Nanobody mutations at a mixed aromatic and charged site on a VOC domain-containing protein

The site on this VOC domain-containing protein posed a problem of mixed chemistry. Its strands and loops placed aromatic and aliphatic side chains among acids and arginines, so a binder had to cover nonpolar surface without burying charges that had no partner. All structures and binding outcomes described here were computed predictions, not measurements.

Target sequence: MRVHRIIANLSVPDIEAARSFYEGFLGLGEEFSLGWVARFTSAEAGGCVQLVTADATSPEDSVASVLVDDVESAYAEALRLGYEIVRPLTTEEWGVHRFLVRAPDGNVLNFVEHPN

Starting nanobody sequence: QVQLQESGGGLVQAGGSLRLSCTTSGFTYDNSIVSWFRQAPGEEREFVGAIDASSGETDYADSVKGRFTISRDNAKNTFYLQMNSLKTEDTAVYYCARYFYPGRLIDFDVWGQGTQVTVSS

Modelled complex:
């Protein structure tokens, strides 16, 4: 597999209070900002962060989304190496393949099929 | 495969109004966000506004607050950008994007091709 993009999923207490850092200091552009979730992106450089309020967090939430070219190969390799599958490889209603895996350090990662 | 199509762009005089449409083909799914952006020649893409399809919560850029409104049709597959009190600085190509979330994370997004809005003085 090849990783095309990593999107950090950051827990913050208040998205509007965080805006001055991500939009102001980091200079990222808003793609959306709602009360419970926001995304800021550097369109030219490809950097992307998503902010989620703490009350939106669940045990299956991931700290990062990893966009890969071959999610089925990534899933098979994760199983071969014995990593913990938090959510098995599934096809979402919008057609995207993804799975959740726990790294040995305890962080949950969301592996997502890169559309192209 | 999910696709978006913008429509409704055109030439309008300053002070006028225009309504843009963003239609999703393929299926409907409420756990999503629709955002509008615009880009004028030689400028970076600018956020205009967003709506959460499930809750109806909206947010707008300061430059368009009070003039632009985002809404959804009763069939739930089309989103509108109502643009009132148009100014020449609103001239741009307008894009819609739709972001999907199965739980608390957005892991897939799709973009339209854009529609031109030209505001003449």

Numbering ran sequentially along each chain, not by an antibody scheme, and every mutation was in the binder. Each design was built on the current lead, initially the starting nanobody, and its mutations were carried forward only if it ranked higher.

The first design combined A to H at position 50 in CDR2 with R to I at position 104 in CDR3, and predicted binding weakened. Histidine traded packing on target F32 for contact with target S33, including a backbone hydrogen bond. Isoleucine still touched target D61, but could neither complement its charge nor keep arginine's hydrogen bond to the target A56 backbone. CDR2 also lost hydrogen bonds to target G35 and W36, so either mutation could have been responsible.

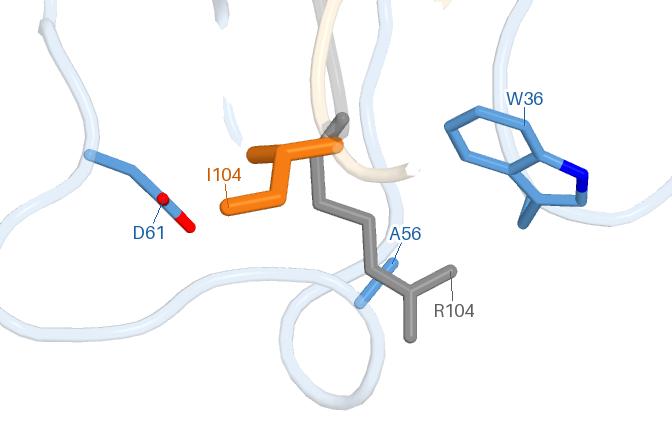
R to I at position 104, with the old side chain gray, the new one orange, and target W36, A56 and D61 blue. Each close-up shows one of several predicted models, with close polar atoms joined by dashes; the text follows the consensus of the predictions, so the two can differ.

In CDR3, F to Y at position 100 with Y to F at position 101 sharply reduced modelled binding. The rings still lay against target W94 and W36, respectively, but their loop neighbours lost packing on target R98, N9 and V37. Adding one hydroxyl and removing another may have shifted the loop.

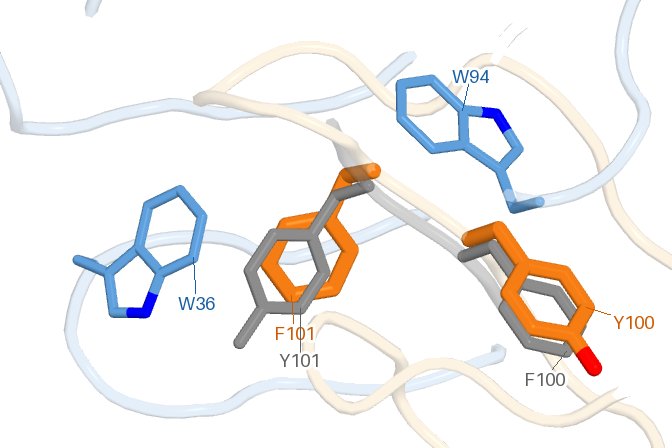
F to Y at position 100 and Y to F at position 101, with target W36 and W94.

I to M at position 33 in CDR1, with R to L at position 104, appeared in the model to leave the nanobody far worse at binding. No reliable bound arrangement emerged. Binder I33 had rested on nonpolar target F32 and L34, while binder R104 had reached target A56 and D61. A more flexible chain at the first site or lost polarity at the second might have mattered.

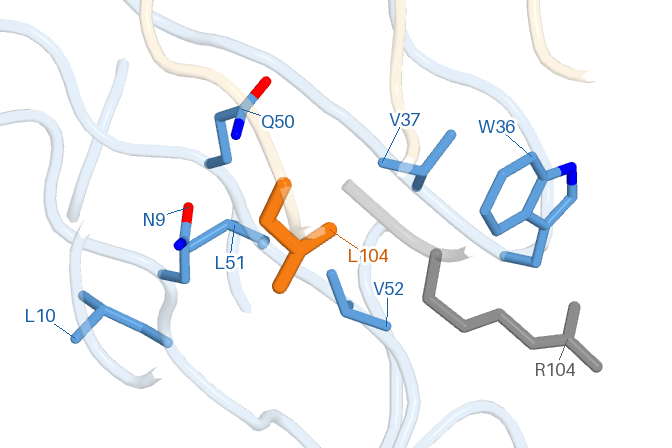
R to L at position 104, overlaid on the earlier pose near target W36, Q50 and V52.

The predicted effect of Y to I at position 101 was negative. Isoleucine still touched target W36, but binder D52 lost its hydrogen bond to that tryptophan, and bonds to target G35 and R39 also disappeared. A branched side chain probably supported the surrounding geometry less well than tyrosine.

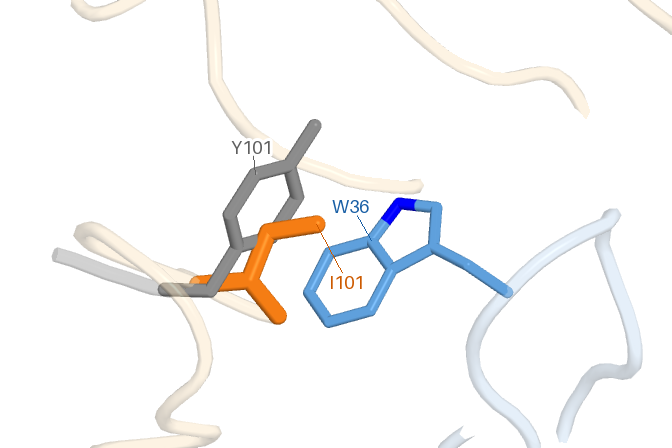
Y to I at position 101, beside target W36.

Next came S to G at position 35 in CDR1 with Y to F at position 101. The prediction was much weaker binding, with the nanobody's placement uncertain. Both mutations removed a hydroxyl, one from the serine that had bonded to the target E31 backbone and one from the ring against target W36. Their costs could not be separated here.

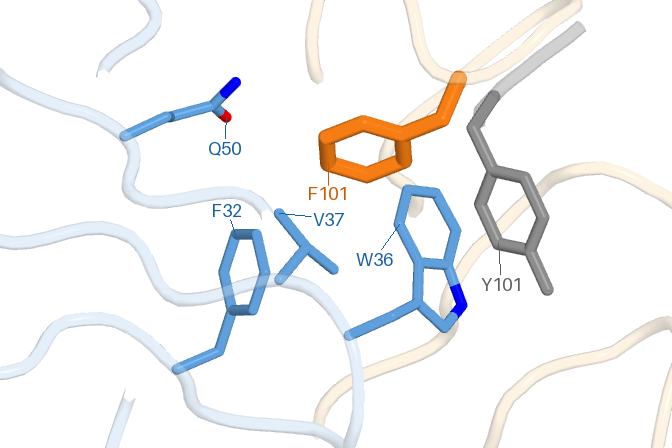
Y to F at position 101, with target F32, W36, V37 and Q50.

Relative to the current lead, F to W at position 27 in CDR1 with I to N at position 106 in CDR3 was expected to bind far worse. Phenylalanine had covered target E93 and W94, whereas tryptophan only grazed the latter. Asparagine bonded to target R39 but gave up packing on target F32 and V37 and a backbone bond to target Q50, suggesting a poor fit for a polar group.

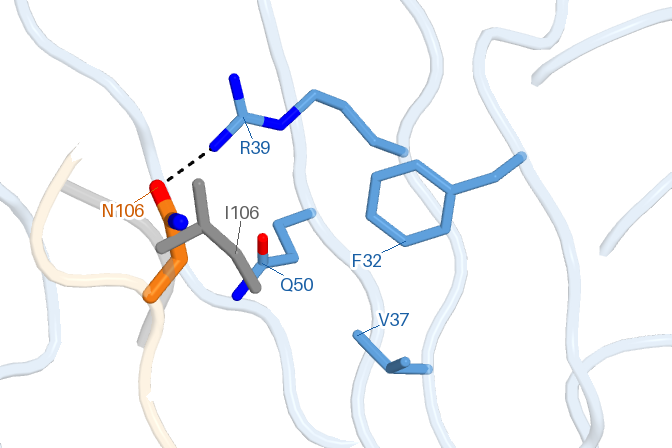
I to N at position 106, with target F32, V37, R39 and Q50.

With Y to W at position 29 in CDR1, predicted binding was essentially unchanged. The larger ring stayed on target W94 and also reached target E93. Elsewhere, gains and losses may have cancelled: binder D59, for example, paired with target R19 but approached the like charge of target E16. Tyrosine was retained.

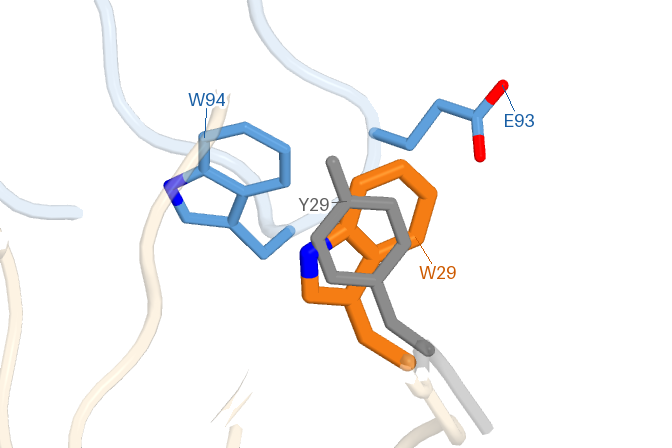
Y to W at position 29, beside target E93 and W94.

Pairing S to F at position 35 with D to V at position 52 in CDR2 greatly reduced computed binding and left no dependable complex. Neither hydrophobic replacement could supply the original side-chain hydrogen bonds, from serine to the target E31 backbone and from aspartate to target W36. Phenylalanine may also have been too bulky.

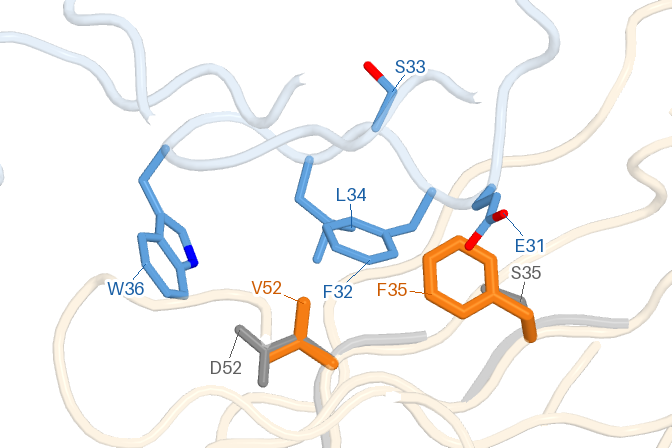
S to F at position 35 and D to V at position 52, overlaid on the earlier pose near target E31, L34 and W36.

In the model, E to S at position 57 in CDR2 with L to I at position 105 in CDR3 left the nanobody better at binding. Serine only brushed target L34 and lacked glutamate's bond to the target G35 backbone. Isoleucine kept contact with target N9 but not target S62. These contacts did not explain the gain, although shedding a negative charge against an acidic target may have helped. Both mutations entered the current lead.

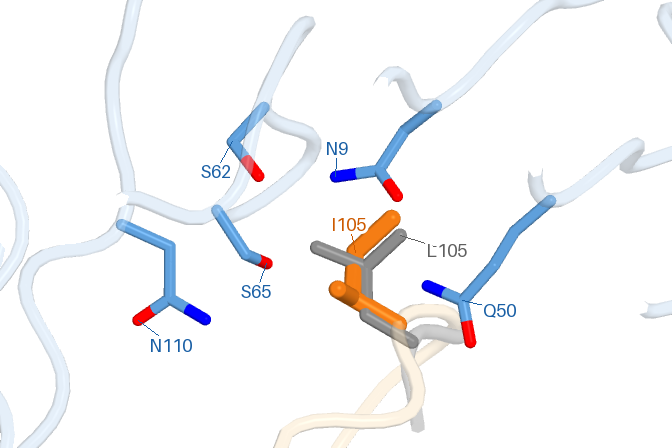
L to I at position 105, with target N9, S62 and N110.

The modelled effect of F to V at position 27 with D to K at position 107 in CDR3 was strongly negative, and the binder could not be placed reliably. Lysine put a positive charge where aspartate had formed a salt bridge with target R98, plausibly turning attraction into repulsion. Valine also removed a ring from beside target W94.

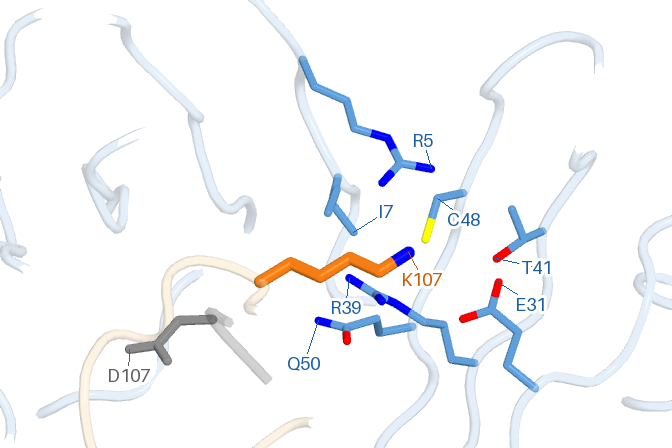
D to K at position 107, overlaid on the earlier pose near target E31, R39 and Q50.

Another design carried I to W at position 33 and G to L at position 103 in CDR3. Predicted binding fell steeply, with no trustworthy structure. Both mutations added bulk, one where isoleucine had fitted against target F32 and L34, the other where glycine had skimmed target W36. Crowding or lost loop flexibility was a possible cause.

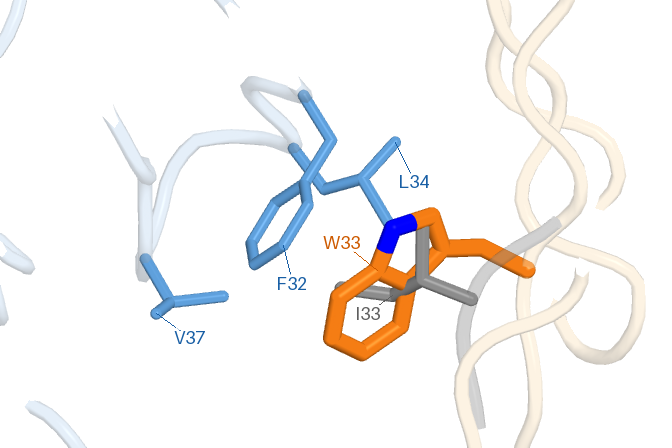
I to W at position 33, with target F32, L34 and V37.

Compared with the current lead, Y to M at position 29 with D to W at position 107 was predicted to bind much worse. Both new side chains touched target W94, but methionine lost tyrosine's contact with target E93, and tryptophan gave up the salt bridge to target R98 and packing on target V112. Binder V2 and F100 also came away from target W94, perhaps displaced by the added ring.

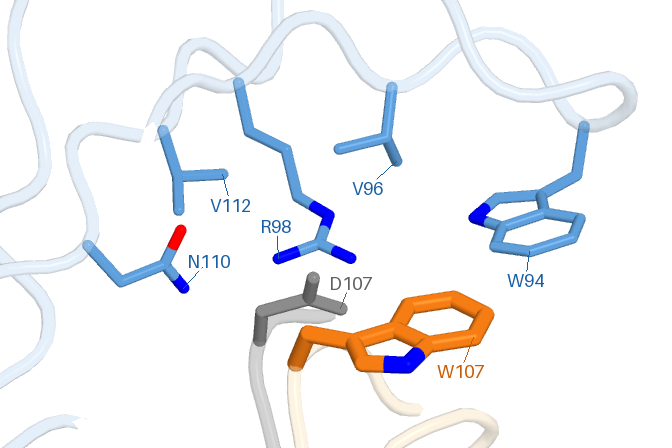
D to W at position 107, with target W94, R98 and V112.

For P to R at position 102 in CDR3 with I to V at position 106, computed binding improved. Proline had rested on target W94 and R98; arginine instead formed a salt bridge with target E92, despite lying near the positive target R87 and R98. The smaller valine lost packing, but its backbone bonded to target R39 as well as Q50, and binder I105 shifted onto target L100 and N110. Neither mutation could be credited alone, and both were carried forward.

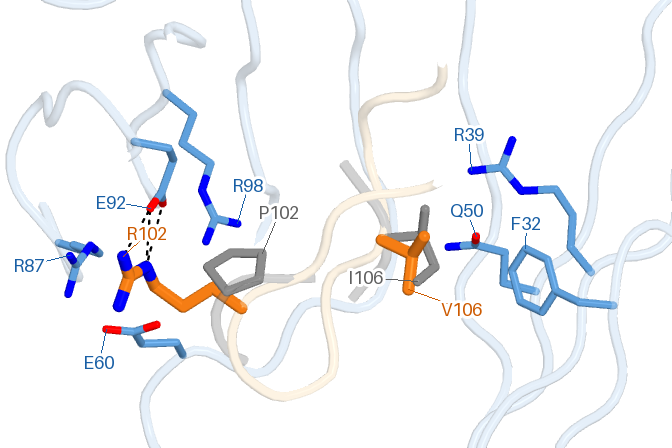
P to R at position 102 and I to V at position 106, with target R39, Q50, R87, E92 and R98.

In this binder, R to M at position 104 reduced predicted binding. Methionine kept contact with target V52 and D61 but no longer reached target A56. Since much of the packing survived, arginine's positive charge near the acidic target D61 probably offered something that a neutral chain could not.

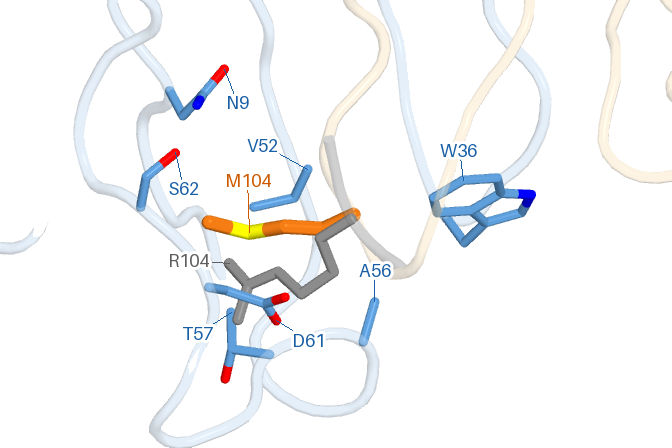
R to M at position 104, with target V52, A56 and D61.

On its own, Y to F at position 101 appeared to leave the modelled nanobody worse at binding. The ring now touched target F32 and V37 as well as W36, yet other CDR3 residues lost packing on target D61 and L100 and a backbone bond to target R39. The tyrosine hydroxyl may have helped to seat the loop, although it had shown no hydrogen bond to the target.

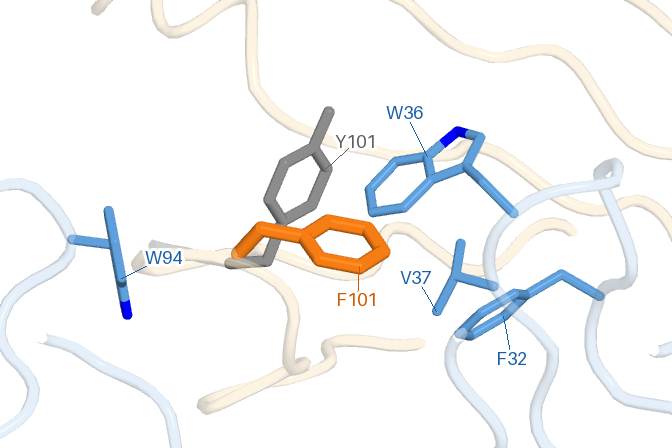
Y to F at position 101, with target F32, W36, V37 and W94.

The expected effect of Y to R at position 99 in CDR3 with D to Q at position 107 was strongly negative, and the bound geometry was unresolved. Tyrosine had bonded to target E31 and lain against target F32 and R39, where an incoming arginine risked repulsion. Neutral glutamine could not preserve aspartate's salt bridge with target R98.

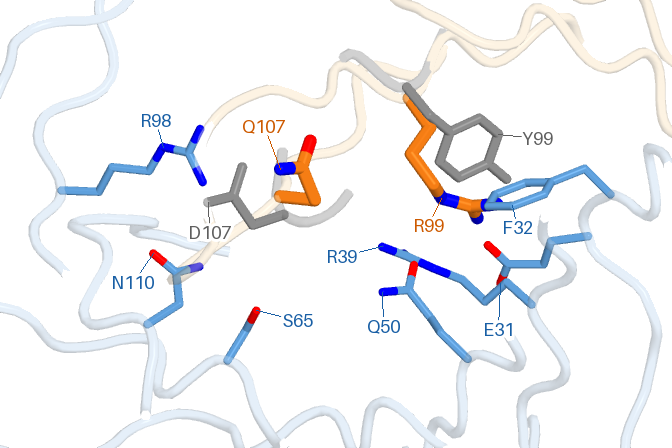
Y to R at position 99 and D to Q at position 107, overlaid on the earlier pose near target E31, R39 and R98.

R to W at position 102 was then paired with V to Q at position 106, and the prediction was far weaker binding. Tryptophan spread across target E60, R87, W94 and R98 but lost the salt bridge to target E92. Glutamine bonded to target R39 without retaining valine's backbone bonds. Binder D107 and F108 also lost packing, suggesting that one or both larger residues disturbed the loop.

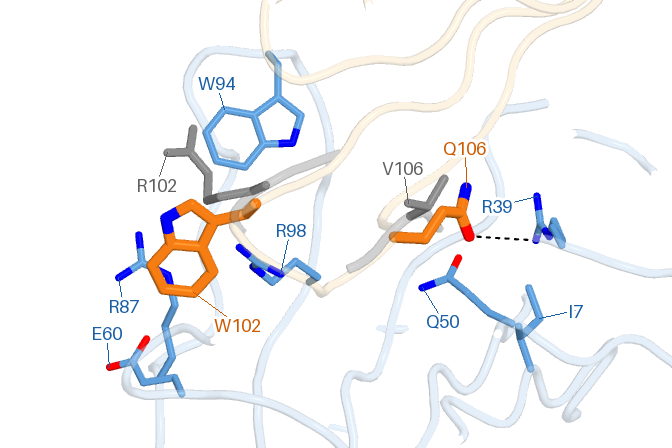
R to W at position 102 and V to Q at position 106, with target R39, Q50, R87 and W94.

Relative to the current lead, F to I at position 100 with V to D at position 106 was expected to bind far worse, and no convincing complex formed. Isoleucine removed an aromatic partner of target W94. Aspartate brought a charge to a position that had held nonpolar side chains, where shedding water may have been costly.

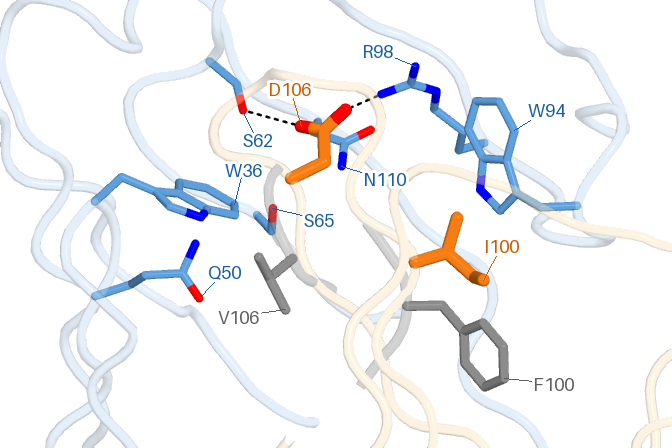
F to I at position 100 and V to D at position 106, with target W36, Q50 and W94.

With R to Y at position 102 alone, predicted binding improved. Tyrosine gave up the salt bridge to target E92, but packed against target R87, W94 and R98 and hydrogen-bonded to target E60 and R87. A neutral ring with a polar tip probably suited these arginines better than another positive charge. Binder R104 also gained a bond to the target T53 backbone, and binder F108 reached target P115. The mutation was kept.

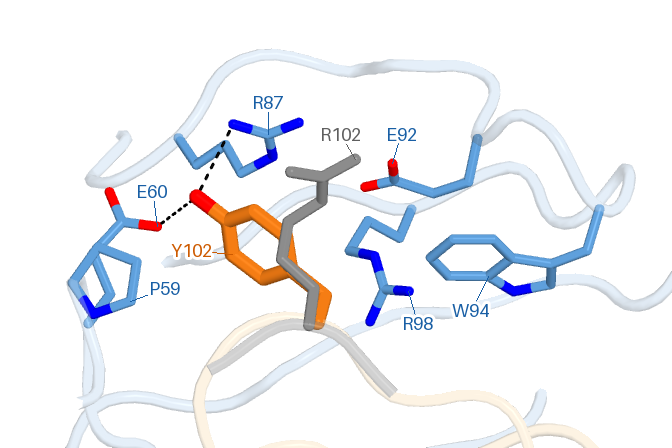
R to Y at position 102, with target E60, R87, E92, W94 and R98.

That design was the best overall, with predicted binding far better than the start. It carried E to S at position 57, P to Y at position 102, L to I at position 105 and I to V at position 106.

Final nanobody sequence: QVQLQESGGGLVQAGGSLRLSCTTSGFTYDNSIVSWFRQAPGEEREFVGAIDASSGSTDYADSVKGRFTISRDNAKNTFYLQMNSLKTEDTAVYYCARYFYYGRIVDFDVWGQGTQVTVSS

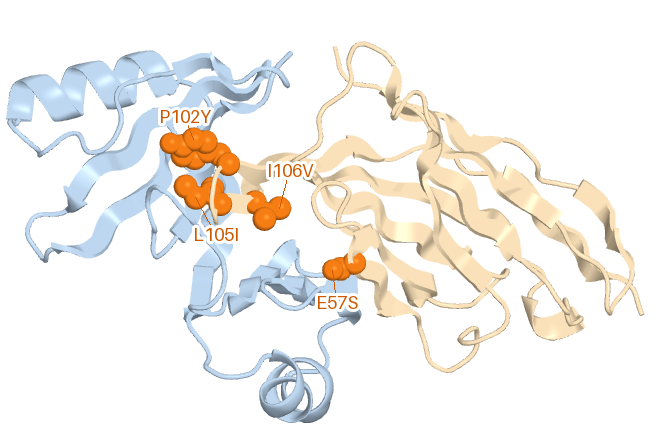
The final complex, with the target pale blue, the binder pale orange and side chains differing from the start as orange spheres.

Overall, the predictions favored an interface carried mainly by CDR3, with aromatic side chains around the target's tryptophans. Binder F27, Y29, F100, Y102 and F108 gathered on target W94, and position 29 also tolerated tryptophan. Against target W36, position 101 preferred tyrosine to phenylalanine or isoleucine. Position 102 did best with a ring that could also form hydrogen bonds. Modest aliphatic residues suited positions 33 and 106 near target F32, and position 105 near target L100.

The preferred design also matched charges, setting binder R104, D107 and D109 against target D61, R98 and R39, respectively. It kept hydrogen bonds from binder S35 and Y99 to target E31, and from binder D52 to target W36. The predictions argued against a nonpolar residue at position 104 and, on the less certain evidence of paired mutations, against losing the acid at 107, placing a polar or charged group at 106, or adding bulk at 33, 35 or 103.